Designing a minibinder against a ricin B lectin domain

How can a small helical protein grip a surface where bulky aromatic rings lie among charged side chains and exposed loop backbone? Rings offer greasy area to cover, but covering a polar group costs it its water, so it needs a new partner. That is the problem posed by this site on a ricin B lectin domain-containing protein from Ophiocordyceps sinensis.

Target: MDDTVDGDDSTICGFTALTPPTTIAATVWDGWHHAVPWPGHTFMIVEKNSKRAITLPDTSGRVCLQDTHEGHDTNARQQWHCVRRYGWFGFLNPQSGKYLGHNDHNGIVARADKQGCWENLMPRKHPDGGYELLLPHWWWAVRVMVVAHDGKSLAVRDDGTTLWEFVKV

Starting binder, 66 residues: MRKFLEKVLKQLIELFEKQKKRGASKDVLDDIFMAIQFVYYVIYHGLEVELREPLEEFPEMMREYQ

The two are predicted to dock like this:
């Protein structure tokens, strides 16, 4: 480890320009209930307006929004471990071993045992806070994950305004 | 940056076609296909958004893939 690092030049610019986000408190404050999705961590994925989480409620592979428990209590059906392949993010439900994805009927499901072409996502930060969840379709299209009109089921569409938040578990 | 990534995209498509003609495994083809999707995403959704007519530019060998 090299002790000649930035700390030795502690004039007016030393800590302002070169200090990384320095504290866990600053991270917690910015993302008290909201974290940056990143590989190697497990999250609840929560719809910004309703505060309900993406849930795999049974073995059918259907995915829906359901209420969450307050605080640290998390439902294993609502936990998604983030991984990355070829730039794309993937979200694995550890309880089921299934990856979040979409199908050829514009539905959101979790049925795959591996991150394939249907199980690639990209969180895109939105100016209003939270993230869009983008899914590639075919070699050229990008779809957005939305809440269906019934307010409970999930779909992909060519456009939409649904925003998601990630809560680290 | 766009022109460079378009060259990369072209090369990846050519690689996909070559590997498919050679009978490469689904795993290999999936890996190349995911890379193609990602480079395309960066060009048209990360750097610049442009409407494209995908069927005109969709390689014949890739139409049945997915």
């Amino acid at each position: 480890m090299d002790d000649t690092v930035d700390g030795d030049d502690s004039t007016i610019c030393g800590f302002t320009a070169l200090t990384p986000p320095t504290t866990i408190a600053a991270t917690v404050w910015d993302g008290w209930h909201h974290a940056v999705p990143w590989p190697g961590h497990t999250f609840m994925i929560v719809e910004k307006n309703s505060k309900r989480a993406i849930t795999l409620p049974d073995t059918s592979g259907r995915v829906c929004l359901q209420d969450t428990h307050e605080g640290h209590d998390t439902n294993a059906r609502q936990q998604w471990h983030c991984v990355r392949r070829y730039g794309w993010f993937g979200f694995l439900n550890p309880q089921s071993g299934k990856y979040l994805g979409h199908n050829d009927h514009n539905g959101i499901v979790a049925r795959a045992d591996k991150q394939g072409c249907w199980e690639n996502l990209m969180p895109r930060k939105h100016p209003d806070g939270g993230y869009e969840l983008l899914l590639p379709h075919w070699w050229w299209a990008v779809r957005v994950m939305v809440v269906a009109h019934d307010g409970k089921s999930l779909a992909v569409r060519d456009d939409g305004t649904t925003l998601w938040e990630f809560v680290k578990v | 940056m766009r022109k460079f990534l378009e060259k990369v995209l072209k090369q990846l498509i050519e690689l996909f076609e070559k590997q498919k003609k050679r009978g490469a495994s689904k795993d290999v083809l999936d890996d190349i296909f995911m890379a193609i999707q990602f480079v395309y995403y960066v060009i048209y959704h990360g750097l610049e958004v442009e409407l494209r007519e995908p069927l005109e530019e969709f390689p014949e060998m890739m139409r049945e893939y997915q």

Every structure and outcome here comes from prediction, and none from measurement. Each design is compared with the working design, the best so far. Substitutions always refer to the binder, whose second helix makes most of the starting contacts.

Problem: In helix 2, Q37 hydrogen-bonds to the backbone of the target's W138 and H45 touches its V142. What follows from Q37K/H45G, together with R52K in helix 3?

Solution: The design underperforms badly in silico. No reliable pose emerges, so explanation is inference: lysine brings a charge between the target's W88 and P136, and glycine tends to weaken a helix. Binder R52 has no steady contact to lose.

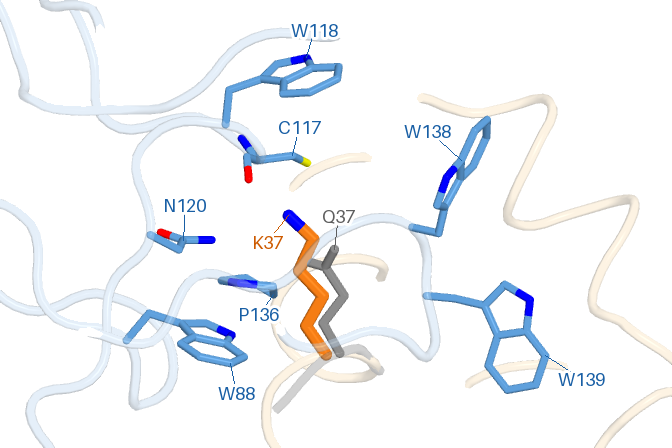
Q37K, laid onto the earlier pose near target W88, P136 and W138, with the old side chain gray, the new one orange and target residues blue. Each close-up shows one of several predicted models, with close polar atoms joined by dashes; the text counts only contacts that most of the models share.

Problem: What happens with D31A/Y40F in helix 2 and F58I in helix 3?

Solution: The calculation disfavors it, and the pose is uncertain. Alanine cannot reproduce D31's salt bridge to the target's R85 or its hydrogen bond to Y86, a plausible cost. The other substitutions alter two rings resting on target W139, so they may contribute.

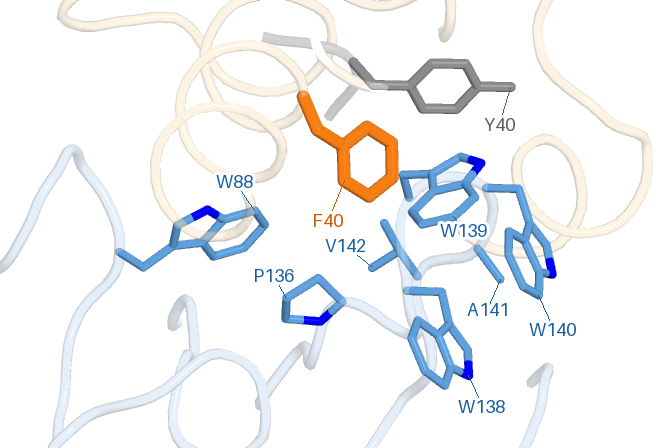
Y40F beside target W139 and W140.

Problem: How does M34I/F58Y fare?

Solution: It underperforms in silico, with no dependable pose. In the working design, M34 of helix 2 lies against the target's R85, Y86, G116 and C117. Branched isoleucine may fit there less well than flexible methionine, though the hydroxyl added at binder position 58 could also matter.

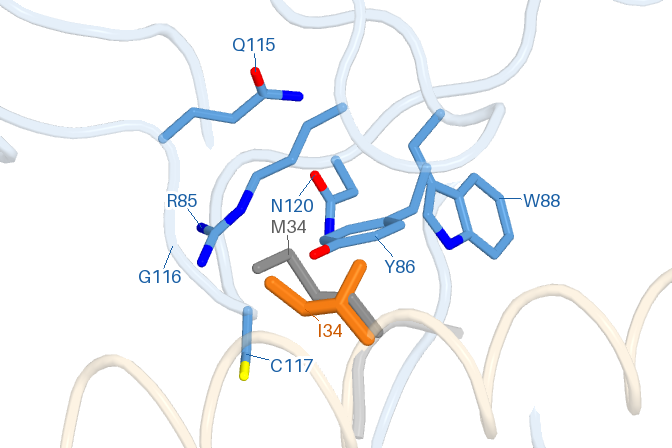
M34I among target R85, Y86, G116 and C117.

Problem: What about D30E/A35M/H45E, all in helix 2?

Solution: This design is favored by the calculation and becomes the working design. D30 only touches the target's C117, whereas the longer E30 also hydrogen-bonds to its backbone. M35 rests on target Y86, which alanine scarcely reaches, while E45 gives up histidine's contact with target V142. The pose shifts, bringing binder F16 and I36 onto target W139 in place of Y40 and F58. Extra reach plausibly helps, but no single substitution can claim the gain.

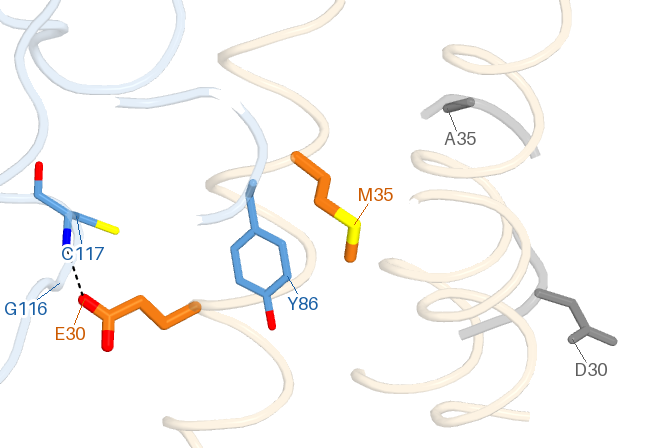
D30E and A35M near target C117 and Y86, with the old binder laid onto the new pose.

Problem: What does E50L/E53V do to the loop after helix 2 and the start of helix 3?

Solution: It underperforms in silico. E53 forms a salt bridge with the target's R84, while valine merely grazes its G87, and L50 finds no steady partner. Losing a charge pair for so little new packing is a likely explanation.

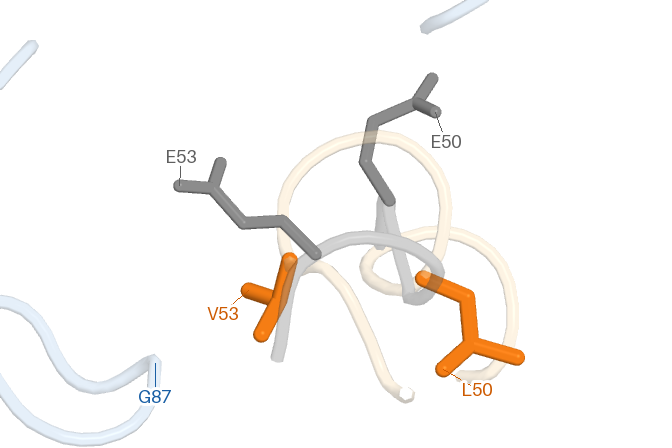
E50L and E53V with target G87, the old binder laid onto the new pose.

Problem: How does helix 2 respond to E30Q/F33L/Q37N?

Solution: The calculation strongly disfavors the result. Q30 still touches the target's C117 but loses the backbone hydrogen bond. L33 holds none of phenylalanine's contacts with target C117, W138 and W139. N37, one carbon shorter than glutamine, no longer bonds to the W138 backbone. Any of these losses could matter.

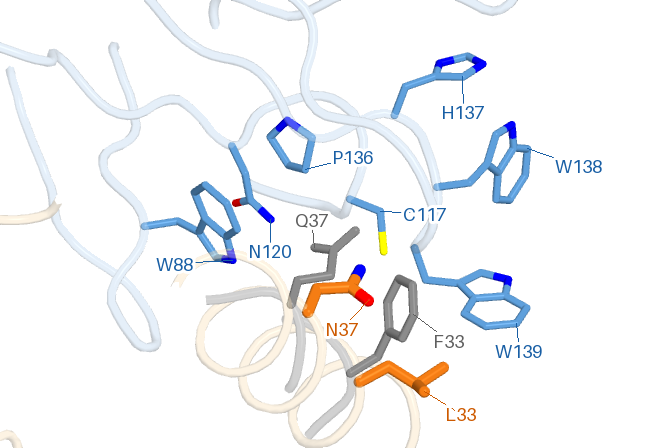
Q37N and F33L near target W88, C117, W138 and W139.

Problem: What comes of F16M in helix 1 with F33R in helix 2?

Solution: The calculation sees little difference, and the working design stays. M16 keeps the contact with the target's W139, while R33 retains C117 and W139 but loses W138. Long side chains can apparently stand in for these rings, and arginine is well suited to lying against tryptophan.

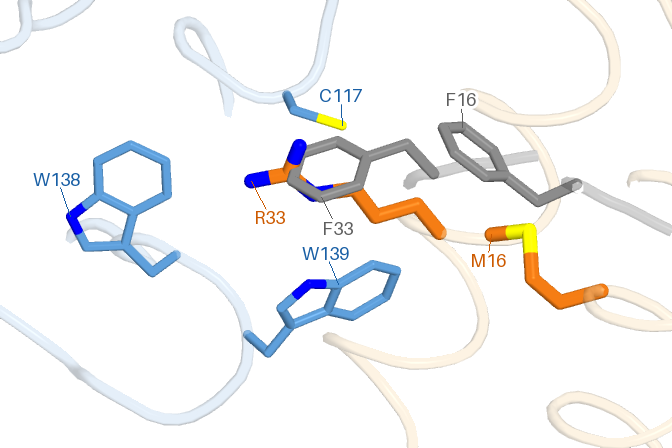
F33R and F16M beside target C117, W138 and W139.

Problem: Where does Q37L/Y41W in helix 2, plus R52I, lead?

Solution: It underperforms by a wide margin in silico. Leucine still touches the target's W88 and P136 but cannot hydrogen-bond to W138. W41 keeps target V142 and loses W88, perhaps because the larger ring fits poorly. Position 52 has no steady contact either way. The pose moves, and binder E30 loses its backbone bond too.

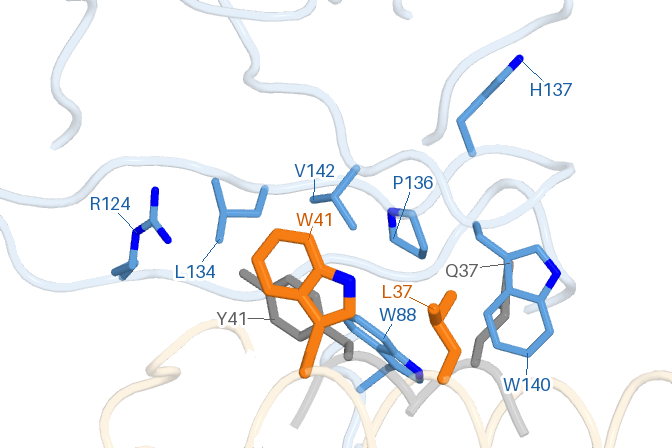
Y41W and Q37L near target W88, P136 and V142.

Problem: What is the effect of D31E/Q37F, with M61V in helix 3?

Solution: The design is disfavored by the calculation. E31 preserves aspartate's contacts with the target's R85 and Y86, so suspicion falls elsewhere. F37 touches target P136 and H137 but gives up W88 and the W138 hydrogen bond, and the shorter V61 hardly reaches Y86. Binder F16 and F33 also leave target W139.

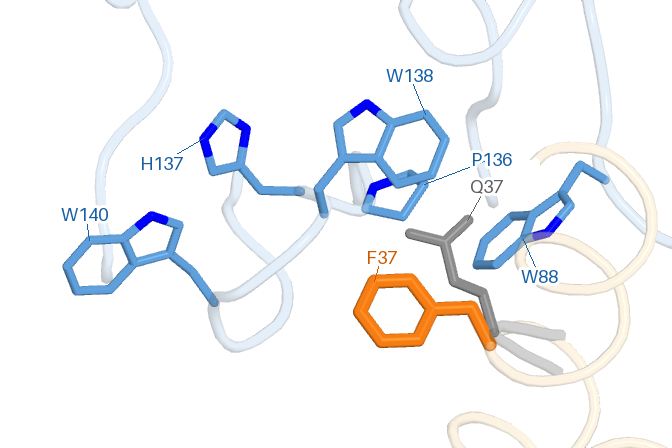
Q37F near target W88, P136, H137 and W138, with the old binder laid onto the new pose.

Problem: What should we expect of E30D/M35A/Y40R in helix 2?

Solution: The calculation heavily disfavors it and finds no convincing pose. Two substitutions restore the short starting residues, presumably giving up the bond to the target's C117 and the packing on Y86. The third replaces a ring lying on target W140, and its share is unclear from this design alone.

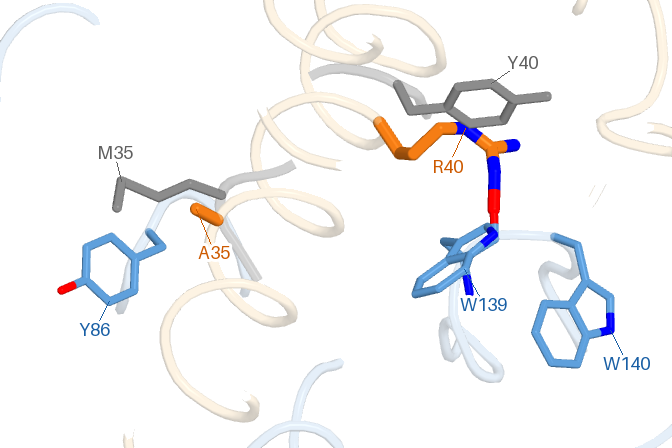
Y40R and M35A with target Y86, W139 and W140.

Problem: And Y40R combined with Q19A in helix 1 and P59K in helix 3?

Solution: This outperforms the working design in silico and replaces it. R40 rests on the target's W140 as tyrosine does, so the reversions, rather than arginine itself, look responsible for the previous result. Positions 19 and 59 make no steady contact, but binder E57 gains a hydrogen bond to the backbone of target Y86. Removing a proline may let helix 3 settle, though the three effects cannot be separated.

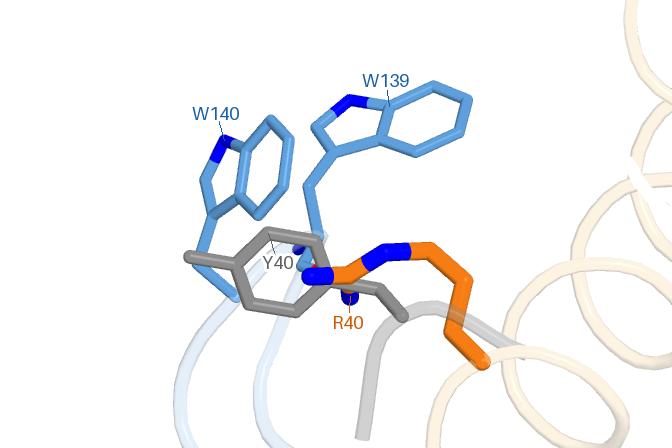
Y40R beside target W139 and W140.

Problem: What does I13E in helix 1 with P54L in helix 3 bring?

Solution: The calculation favors the pair, and both are carried forward. P54 touches the target's G87, whereas L54 lies on Y86, and in the shifted pose binder R40 reaches target W139. Leucine suits both a helix and an aromatic neighbor, which may explain the gain. Position 13 has no steady contact, so its role is unresolved.

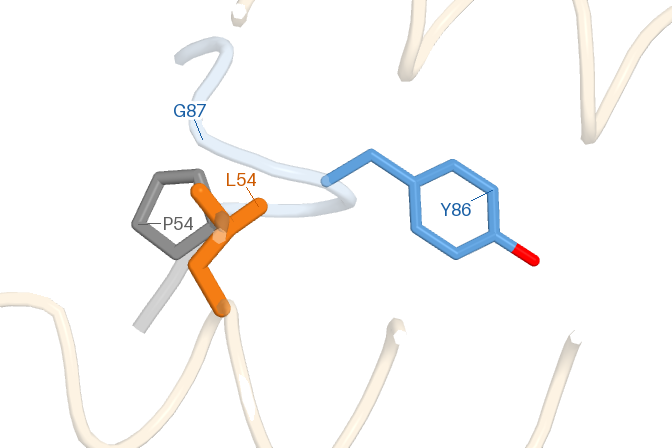
P54L near target Y86 and G87.

Problem: How does F38H/Y41I play out in helix 2?

Solution: It is strongly disfavored by the calculation. H38 gains a hydrogen bond to the backbone of the target's G87 but loses phenylalanine's contact with Y86. I41 keeps target W88 and M122, exchanging L134 for V142. As the pose shifts, binder D27 loses its salt bridge to target K114 and E30 its bond to C117. The new hydrogen bond seems poor compensation.

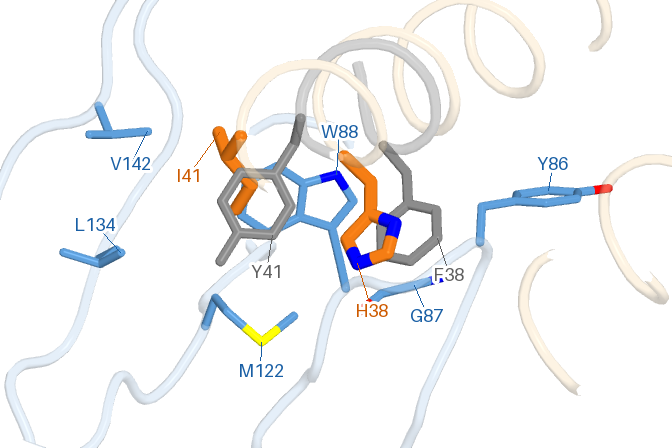
F38H and Y41I among target Y86, G87, W88, M122 and L134.

Problem: What results from E45T/E50I/L54A, running from helix 2 through the loop into helix 3?

Solution: This design underperforms markedly in silico. E45 by now forms a salt bridge with the target's R124, which threonine cannot replace. I50 only brushes the target, and A54 still touches its Y86 but offers less surface. Binder F38 leaves Y86 as F58 arrives. The lost charge pair and thinner packing are plausible causes.

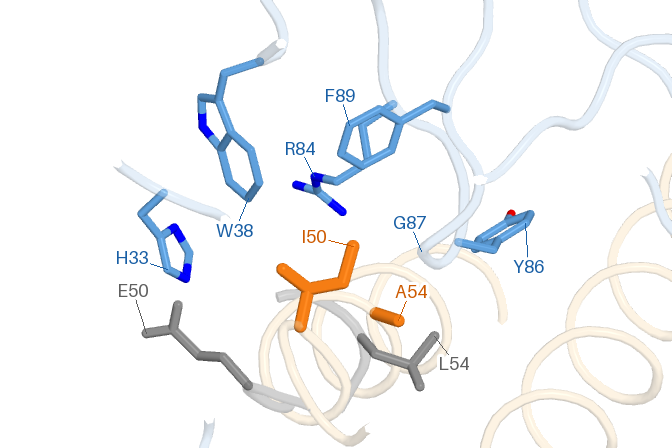
E50I and L54A near target R84, Y86 and G87, with the old binder laid onto the new pose.

Problem: How is F16L/E30I/Q37L judged?

Solution: The calculation disfavors it. L16 leaves the target's W139, I30 loses both the K114 salt bridge and the C117 backbone bond, and L37 adds contact with W140 but forfeits the W138 bond. Binder M34 finds new packing in the shifted pose, apparently too little to offset the polar losses.

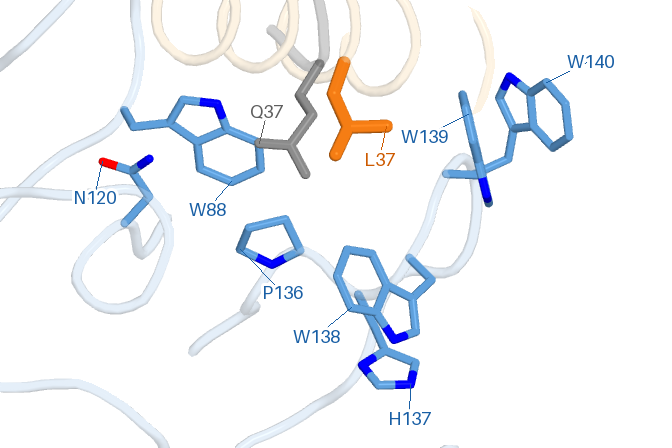
Q37L among target W88, P136, W138 and W140.

Problem: What happens to helix 2 with L29V/E30F?

Solution: The design underperforms severely in silico. Position 29 has no steady contact, although valine is a poorer helix former. F30 touches the target's C117 without glutamate's salt bridge or hydrogen bond. The pose shifts, and binder D27 and D31 lose polar contacts with target K114 and Y86. A new salt bridge from binder E57 to target R84 does not appear to make up for them.

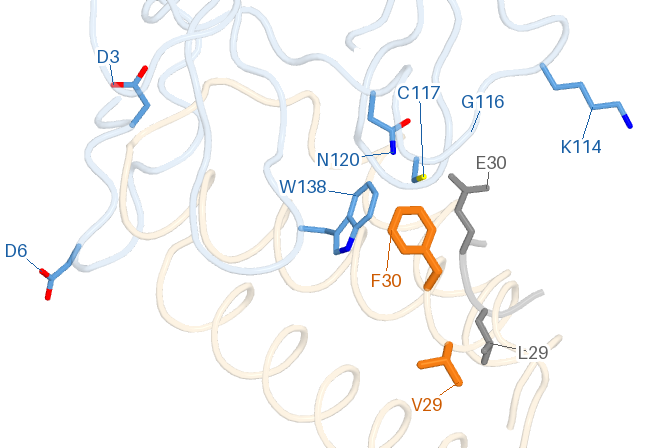
E30F and L29V near target K114, G116 and C117.

Problem: What is the verdict on E50D/L54P?

Solution: It is disfavored by the calculation. Position 50 barely meets the target with either acid. Proline returns from the target's Y86 to G87, and binder F38 loses Y86 as well. This supports a benefit from leucine at 54, though position 54 never changes alone.

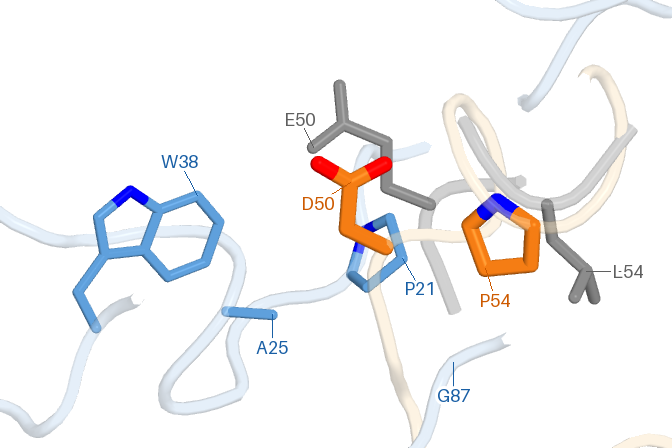
E50D and L54P near target W38 and G87, with the old binder laid onto the new pose.

The best design overall carries I13E/Q19A/D30E/A35M/Y40R/H45E/P54L/P59K. It far outperforms the starting binder in silico, with a confidently predicted interface.

Final binder: MRKFLEKVLKQLEELFEKAKKRGASKDVLEDIFMMIQFVRYVIYEGLEVELRELLEEFKEMMREYQ

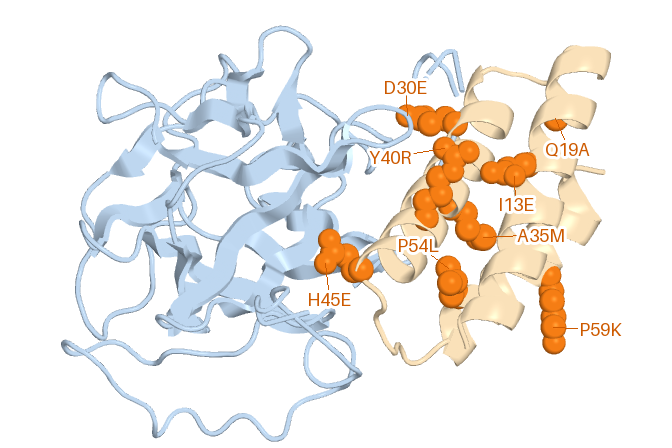
The final complex, with the target pale blue, the binder pale orange and side chains that differ from the start as orange spheres.

What does this target want? The predictions favor a helix 2 that covers its aromatic rings while bonding to its loop backbone. Binder Q37 reaches the backbone of target W138, and E30 that of C117. Every design replacing either one underperforms, though always alongside other substitutions.

For packing, the predictions favor flexible M34 against the target's Y86, G116 and C117, aromatic F38 and Y41 on its W88, and M35, L54 and M61 around its Y86. Target W139, covered by binder F16, F33, I36 and R40, seems more accommodating, accepting methionine at 16 and arginine at 33. Around this core, they favor acids facing the target's bases: D27 and E30 with K114, D31 with R85, E45 with R124, and E53 with R84.

The calculations argue against trading these polar partners for hydrophobic side chains, shortening the residues at binder positions 30, 35 and 37, and putting proline back at 54. Whether any of these designs binds remains for experiment to show.